Designing a nanobody against a bacterial RapZ C-terminal domain

A histidine on a helix, able both to hydrogen-bond and to lie against an aromatic ring, marks this site on a bacterial RapZ C-terminal domain-containing protein. Around it are a second helical stretch, a loop and a strand.

Target sequence: MDSQSAASKENVRILLFSFGFKHGVPVDANLLFDVRFLPNPYWQEDLRPKSGLQEEVSSYVVGSDQGRDFLELLEPLLLLVAAGMVRNKRDLRIGIGCTGGRHRSVAVVEALTHKLSVGSDFQVRASHRDIDKDAS

Starting nanobody: EVQLVESGGGLVQPGGSLRLSCTTSTSSFSDYAMGWYRQAPGKQRELVASIYLGHLTPYADSMKGRFTISRDNARNTVFLEMNNLTTEDTAVYYCNAFRLFGGEGGENYWGQGTQVTVSS

Structure prediction before any mutation:
């Protein structure tokens, strides 16, 4: 059994999570991406009360030219890093941040989780740290 | 539990077309990534296309321009339109529903499969 075969038998998880910068920057991520450069749904009255779990917000953010380009570049980068984590038997923890952690970061995490779950053999898990903190 | 009911398979000549349908009975259909996979004899099951939140996975080069995935959330149905079929498209086609939960184990459901045979 070679070292690659032995490493591939270990469970390696890609742990994606969304967060809001105004609620604190996480300290336990291997990679952090600031997605505040993506179109901001907050300035759209009909999108503001929604979240990145809804199609309208997701289409506005990750369906934009910038969003599509970002995800197209990010997926292979994450797979490269994840392969390295397999050799080191470690989970890959990735934080995706926007201002409040409700719209852009959530939309990006959901889209990435979909792409990685159907496009790879890695175990992919997602969470949304701050999605409900600004609901009132 | 989510039950998936596939239809639309069958025998078709090369250059022909088929439209596959897969209907589910769940109150949370929009929460699922819906997809089509296929498995030819002696091959591993492969992704044809998956669609979630209005976005879809890229088609493989061999399917590009010929296959279209779409969904109708009001009718809990996902479709695969297949045009200009060749004998290499002969396979069992499976509908898949995968729920993406934050931190929870995903729910993954498969249909029984529908045979598509492209033969002259």
């Amino acid at each position: 059994m070679d070292s690659q075969s032995a490493a591939s038998k270990e469970n390696v998880r890609i742990l994606l999570f969304s967060f809001g910068f105004k609620h604190g920057v996480p300290v336990d991520a291997n990679l952090l991406f600031d997605v505040r450069f993506l179109p901001n749904p907050y300035w759209q009255e009909d999108l503001r009360p929604k979240s990145g779990l809804q199609e309208e917000v997701s289409s506005y953010v990750v369906g934009s030219d910038q969003g599509r380009d970002f995800l197209e570049l990010l997926e292979p980068l994450l797979l490269l890093v994840a392969a390295g984590m397999v050799r080191n038997k470690r989970d890959l923890r990735i934080g995706i941040g926007c201002t409040g952690g409700r719209h852009r970061s959530v939309a990006v995490v959901e889209a990435l989780t979909h792409k990685l779950s159907v496009g790879s053999d890695f175990q992919v898990r997602a969470s949304h740290r701050d999605i409900d903190k600004d609901a009132s | 539990e989510v039950q998936l009911v596939e239809s639309g398979g069958g025998l078709v000549q090369p250059g022909g077309s088929l439209r596959l349908s897969c209907t589910t009975s769940t109150s949370s259909f929009s929460d699922y990534a819906m997809g089509w996979y296929r498995q030819a004899p002696g091959k591993q099951r492969e992704l044809v296309a998956s669609i979630y939140l209005g976005h879809l996975t890229p088609y493989a080069d061999s399917m590009k321009g010929r296959f279209t995935i779409s969904r109708d959330n009001a009718r809990n149905t996902v479709f695969l339109e297949m045009n200009n079929l060749t004998t290499e498209d002969t396979a069992v086609y499976y509908c898949n529903a995968f729920r993406l939960f934050g931190g929870e184990g995903g729910e993954n459901y498969w249909g029984q499969g529908t045979q598509v045979t492209v033969s002259s």

All structures here are computed, and every verdict on binding comes from a predicted score for the interface, not a measurement. Numbering is sequential along each chain and follows no antibody scheme.

At the start, binder S50 hydrogen-bonds to that histidine, target H114, while binder Y52 lies against it and bonds to target E110. Also in CDR2, binder L53 and H55 meet the target helix bearing E55, S58 and V62. Binder L47 in the framework, and F98 and L100 in CDR3, rest on target V118, S117 and T113 respectively. All edits are to the binder.

Q: Trial 1 makes G105S in CDR3. What happens to predicted binding?

A: It stays about the same, and the edit is dropped. The glycine has no steady target contact and the serine only grazes target R125, so the new hydroxyl seems to lack a partner in this pose.

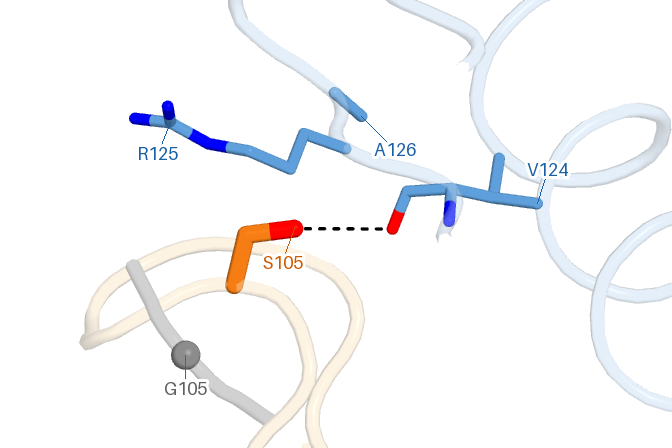
G105S near target V124, R125 and A126, with the old side chain gray, the new one orange and target residues blue. Here and below, any dashes link polar atoms that lie close in one sampled model; the discussion ignores those that don't recur across predictions.

Q: Trial 2 puts S50N into CDR2. How does it fare?

A: The modelled interface deteriorates sharply, so S50 stays. The serine hydrogen-bonds to target H114, whereas the asparagine variant cannot be placed reliably. An amide can also form hydrogen bonds, but it may be too large for this spot.

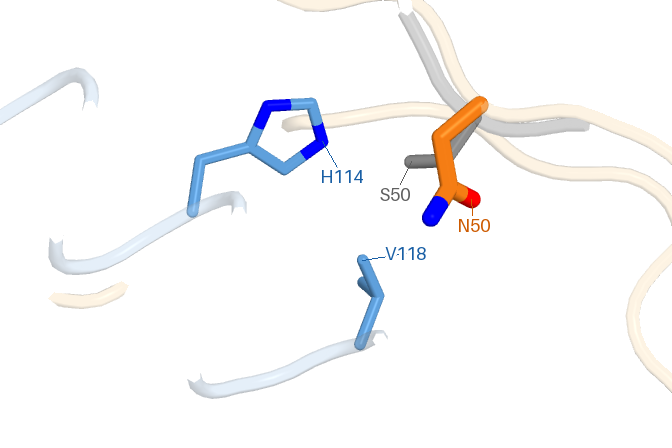
S50N laid onto the earlier pose, beside target H114 and V118.

Q: What does G102Q, in CDR3, do in trial 3?

A: Predicted affinity holds about level, and the starting design stands. Glycine skims target A126, while glutamine rests against target S127. That added contact with the strand brings no evident benefit.

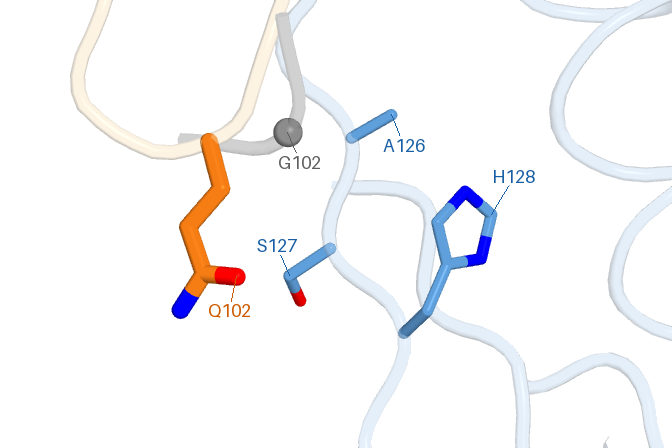
G102Q with target A126, S127 and H128.

Q: Trial 4 tries G102P at the same position. What follows?

A: Predicted binding is far weaker, and the edit is discarded. Glycine has only a glancing contact with target A126 to lose, yet the variant finds no dependable pose. Since glutamine is tolerated, proline's restricted backbone may be what troubles this version of the loop.

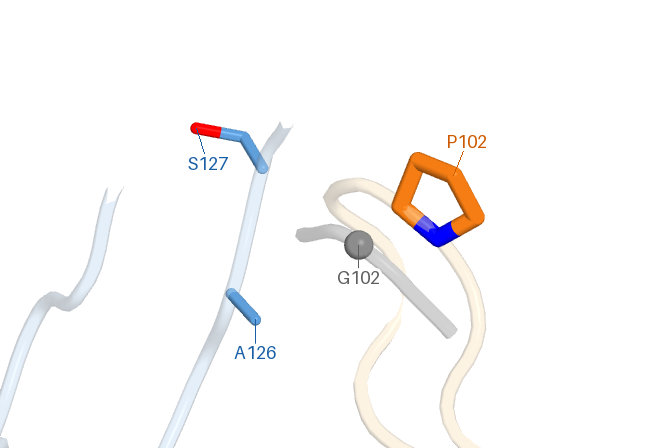
G102P overlaid on the earlier pose, near target A126 and S127.

Q: Trial 5 combines I51R/L100P/G102P across CDR2 and CDR3. How does the set compare?

A: It is superior by the score and becomes the best design so far. Binder R51 brushes target H114, as isoleucine did, and also target E55. Binder P100 keeps leucine's contact with target T113, and P102 has no steady partner. The backbone of binder G54 now bonds to target S58, while binder H55 leaves target S58 and V62 to lie against A111 and bond to H114. No single edit can take the credit, but P102 is evidently acceptable in this company, perhaps because the loop takes a different shape.

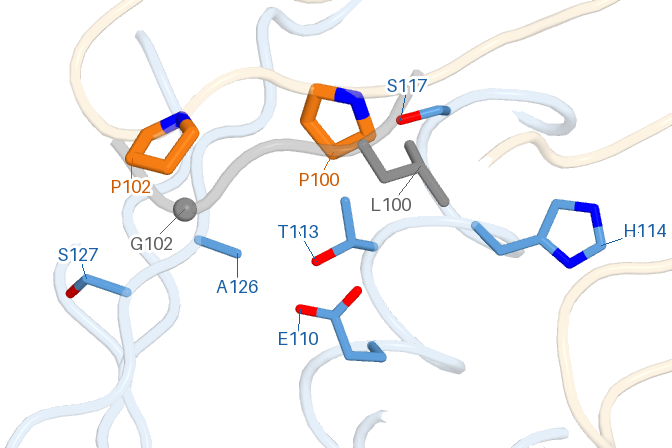
L100P and G102P with target T113, H114, A126 and S127.

Q: Trial 6 adds P58V in CDR2. Which way does predicted affinity go?

A: It rises, and the edit is kept. The proline lay against target E72; with valine the pose shifts, and the side chain sits on target K115 and V118. A small branched hydrocarbon plausibly suits that valine and the lysine's nonpolar stem. Binder H55 leaves target A111 to settle on S58 and S59, regaining its bond to S58. Binder G54 loses its own bond to that serine, and binder L53 eases off target E110.

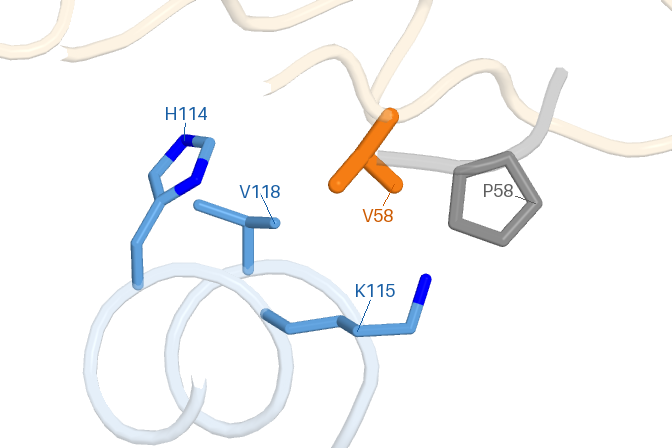
P58V with the old binder laid onto the new pose, beside target H114, K115 and V118.

Q: Trial 7 makes L53F in CDR2. What is the effect?

A: The edit is predicted to diminish binding greatly and is rejected. The leucine lightly touches target L53, Q54, E55, S58 and E110, and the phenylalanine variant has no reliable placement. A rigid ring may not fit among so many neighbours.

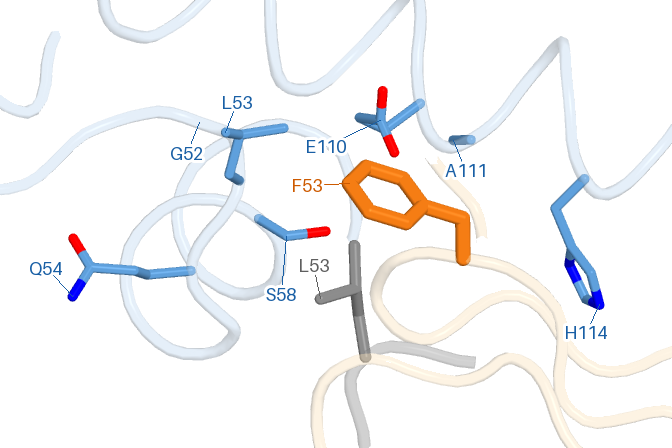
Binder L53F on the earlier pose, amid target L53, Q54, S58 and E110.

Q: How does V58M/F101N/G103N, spanning CDR2 and CDR3, fare in trial 8?

A: It is far inferior by the score, and none of it is kept. Beforehand, binder V58 sits on target K115 and V118, binder F101 on target L53, S127 and H128, and binder G103 just reaches target R125. Afterwards the pose is uncertain. Trading a broad aromatic ring for a small amide is a plausible cost, though the edits cannot be separated.

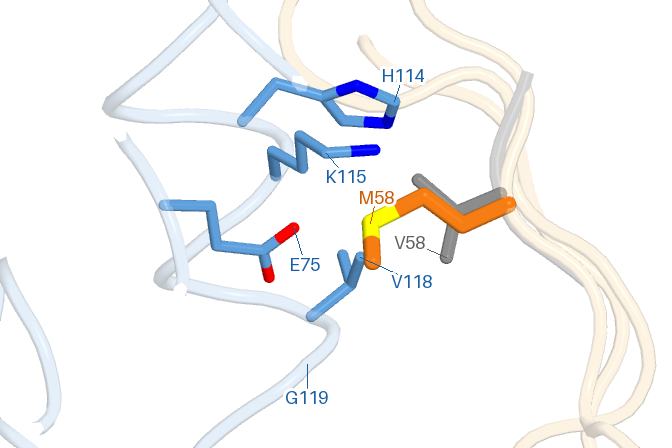
V58M superimposed on the earlier pose, near target K115 and V118.

Q: Trial 9 brings Y52M/L56M/F98V to the same two loops. What results?

A: Predicted affinity falls steeply, and the set is dropped. Binder Y52 had engaged target E110 and H114, with binder L56 on target A111 and binder F98 on target S117. No trustworthy pose replaces these contacts. Methionine cannot supply tyrosine's hydrogen bond to E110, but any of the edits could contribute.

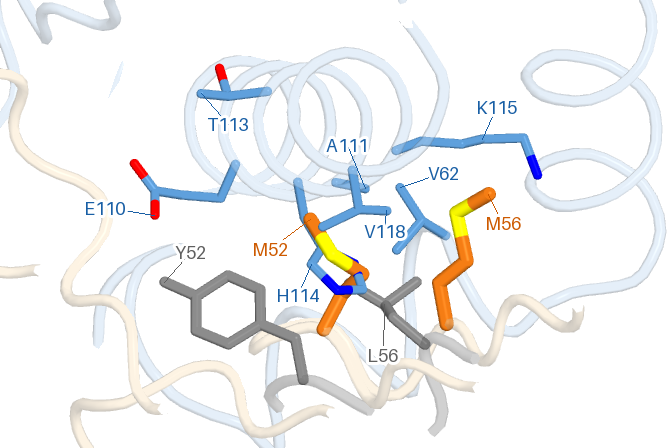
L56M and Y52M on the earlier pose, with target E110, A111 and H114.

Q: Trial 10 applies G105S to the best design so far. What does it do here?

A: The modelled interface improves, and S105 is carried forward. Where glycine only grazed target R125, serine lies along target Q123 and V124, bonding to the V124 backbone through both its own backbone and its hydroxyl. An exposed strand edge offers just such partners. The same edit was neutral in trial 1, so the intervening changes probably brought the strand within reach.

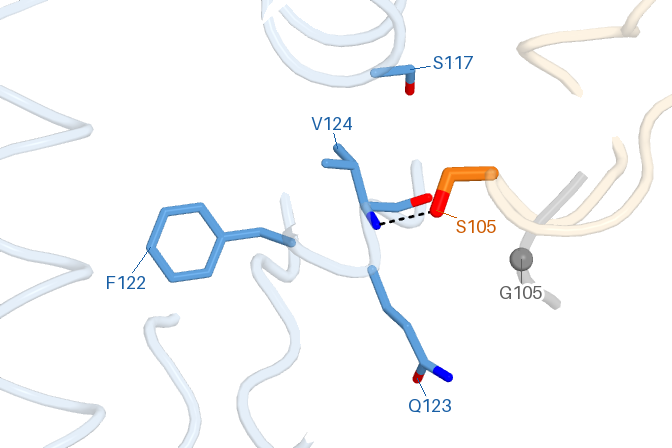
G105S with the old binder laid onto the new pose, by target F122, Q123 and V124.

Q: Trial 11 restores a starting CDR3 residue with P100L. How does predicted binding respond?

A: It is much weaker, so P100 remains. Proline sits against target T113, which leucine now hardly reaches. Binder F101 loses target L53 and A126, and binder H55 loses target V62, although binder P102 gains target H128. Proline probably shapes the loop so that the neighbouring phenylalanine lands well.

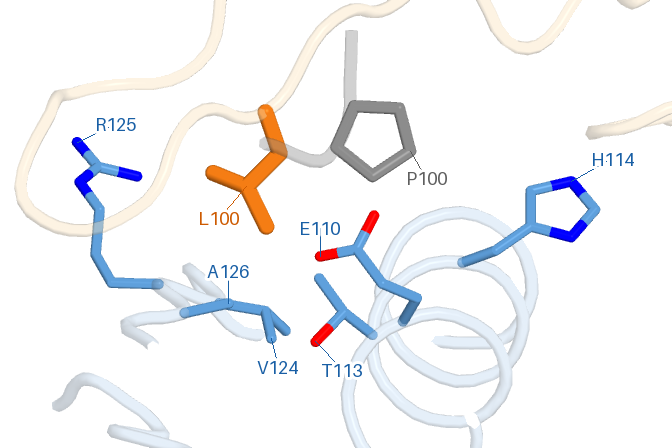
P100L with target E110, T113, H114 and A126.

Q: What comes of G54T, in CDR2, in trial 12?

A: Predicted affinity falls, and glycine stays. Threonine turns a faint touch on target E55 into close contact and a hydrogen bond, and binder L53 also settles on that glutamate. However, binder H55, V58 and S105 lose their packing against target V62, K115 and Q123 respectively. The local gain seems to be outweighed by losses across the site.

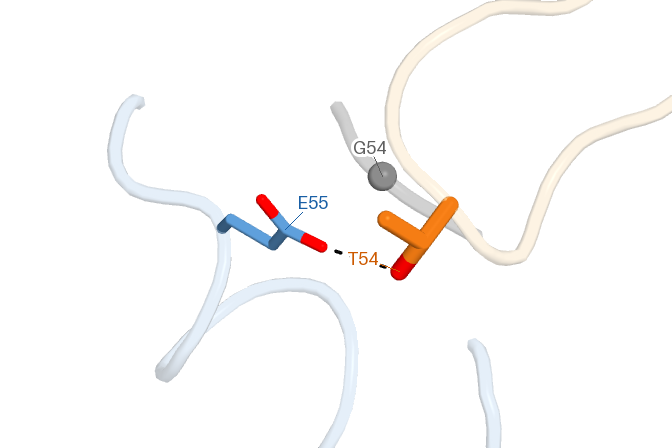
G54T beside target E55.

Q: Trial 13 changes CDR2 and CDR3 with L53V/L56P/F101R. What is the outcome?

A: The modelled interface deteriorates severely, and the edits are discarded. Binder L53 had only light contacts, but binder L56 rested on target A111 and binder F101 on target L53, A126 and H128. The variant cannot be positioned with confidence. Proline may distort CDR2, or charged arginine may replace the ring poorly; this trial cannot say which.

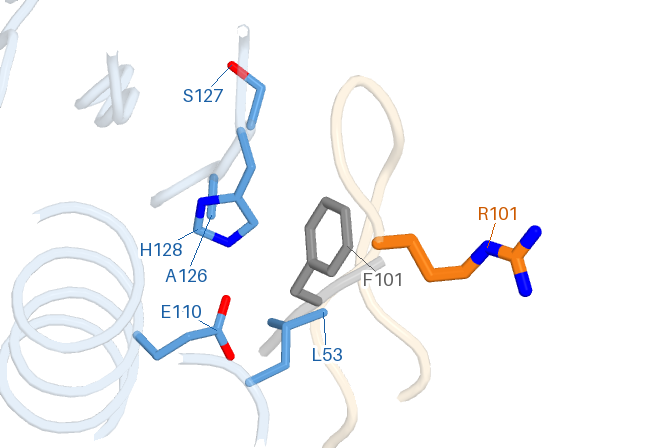
F101R laid onto the earlier pose, facing target L53, A126 and H128.

Q: Trial 14 restores a starting CDR2 residue with R51I. How does it compare?

A: Predicted binding is stronger, and I51 is adopted. Both residues merely brush target H114, so the contacts do not explain the gain. The result suggests that arginine was a passenger in trial 5.

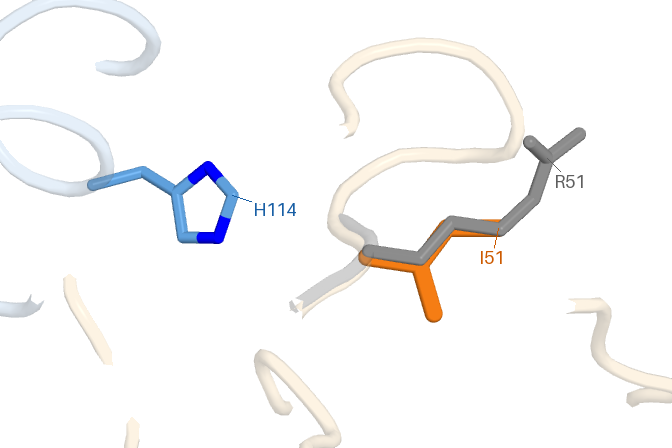
R51I next to target H114.

Q: Trial 15 places L56E in CDR2. What does the charge do?

A: The edit is predicted to diminish binding sharply, so leucine stays. Leucine covers target A111, while the glutamate variant yields no credible pose. Alanine's methyl group offers a carboxylate nothing in exchange for lost water, which may explain the result.

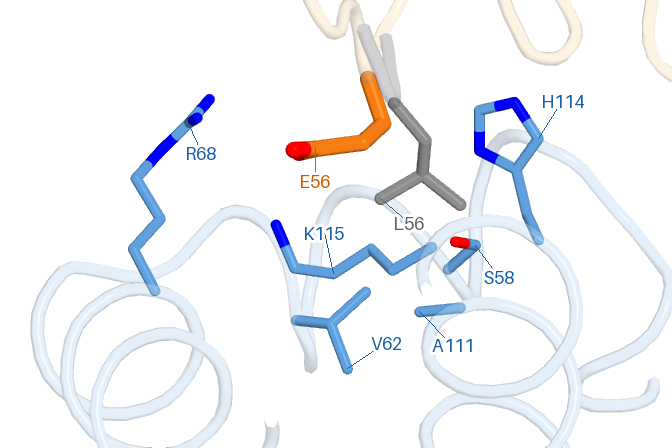
L56E overlaid on the earlier pose, near target V62, A111 and K115.

Q: And H55G, next door in CDR2, in trial 16?

A: Predicted affinity falls a long way, and H55 is retained. The histidine lies across target S58, S59 and V62, hydrogen-bonding to S58 and the backbone of S59. Glycine has no side chain to do this, and the uncertain pose that results suggests a lost anchor.

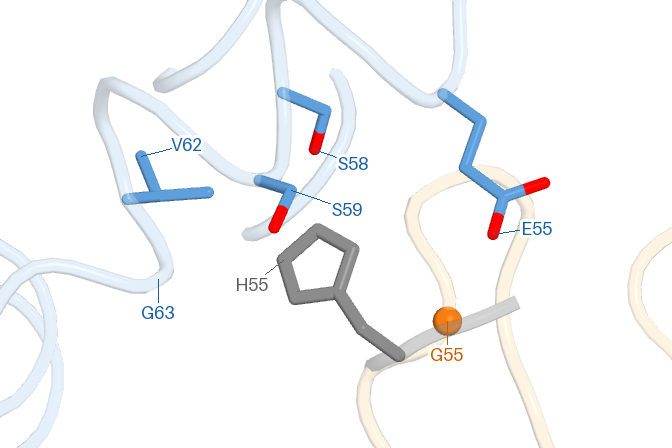
H55G on the earlier pose, opposite target S58, S59 and V62.

Q: Trial 17 joins Y52L/G54T/S105V across CDR2 and CDR3. How does the design fare?

A: It is far inferior by the score and is set aside. The edits remove the hydroxyls that link binder Y52 to target E110 and binder S105 to target V124, and no reliable pose emerges. G54T, near target E55, was already unfavorable alone, so the blame may be shared.

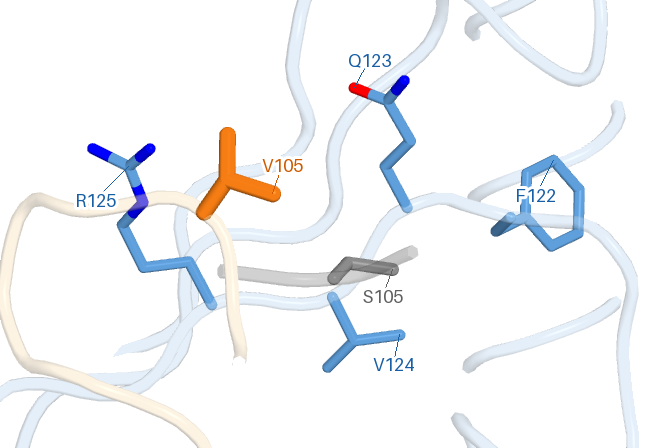
S105V superimposed on the earlier pose, along target Q123, V124 and R125.

Q: Trial 18 makes I51A/Y52D/S105V in those loops. What happens?

A: Predicted binding is far weaker, and the best design so far is unchanged. Binder I51 only skimmed target H114, but binder Y52 and S105 bonded to target E110 and V124, and the variant's placement is unresolved. Aspartate may be repelled by E110, and valine lacks serine's hydroxyl, though neither effect is isolated.

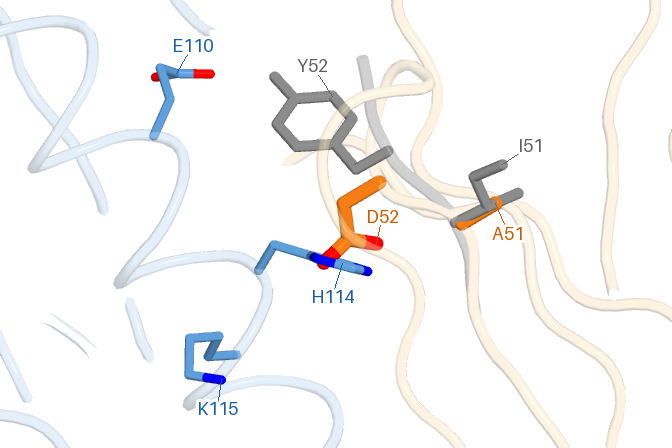
Y52D and I51A on the earlier pose, with target E110, H114 and K115.

The best design overall comes from trial 14. It carries P58V/L100P/G102P/G105S, its interface is modelled with confidence, and its predicted binding is far stronger than the starting design's.

Final nanobody: EVQLVESGGGLVQPGGSLRLSCTTSTSSFSDYAMGWYRQAPGKQRELVASIYLGHLTVYADSMKGRFTISRDNARNTVFLEMNNLTTEDTAVYYCNAFRPFPGESGENYWGQGTQVTVSS

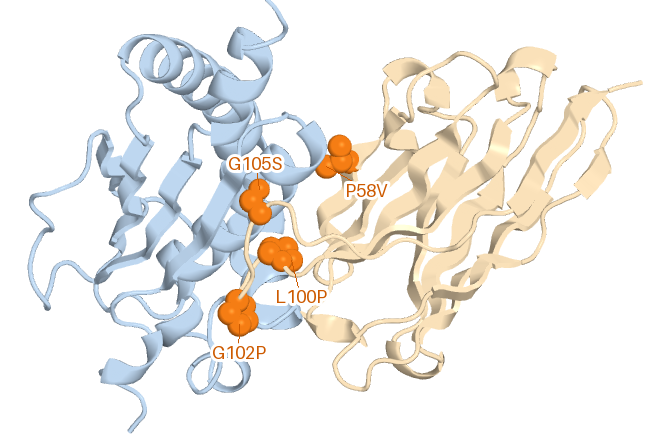
The whole final complex, with the target pale blue, the binder pale orange and side chains that differ from the start as orange spheres.

At the centre of this site, the predictions favor a small hydroxyl at binder position 50 for target H114, and a tyrosine at 52 that lies against H114 and bonds to target E110. Binder H55 supplies a polar ring for target S58, S59 and V62. Nonpolar side chains suit the rest of the H114 helix: binder L56 on target A111, binder V58 on target K115 and V118, and binder L47 and F98 around target V118.

In CDR3, the predictions favor proline at 100 against target T113, and serine at 105 where the pose lets it reach the backbone of target V124. Binder F101 spans target L53 and the strand from A126 to H128, so an aromatic ring looks desirable there, although F101, like Y52 and F98, is only ever changed alongside other residues.

The predictions disfavor asparagine at binder position 50, phenylalanine at 53, threonine at 54, glycine at 55 and a negative charge at 56. Proline at 102 fares badly whenever leucine occupies 100. A new contact appears worth having only when the rest of the interface stays seated.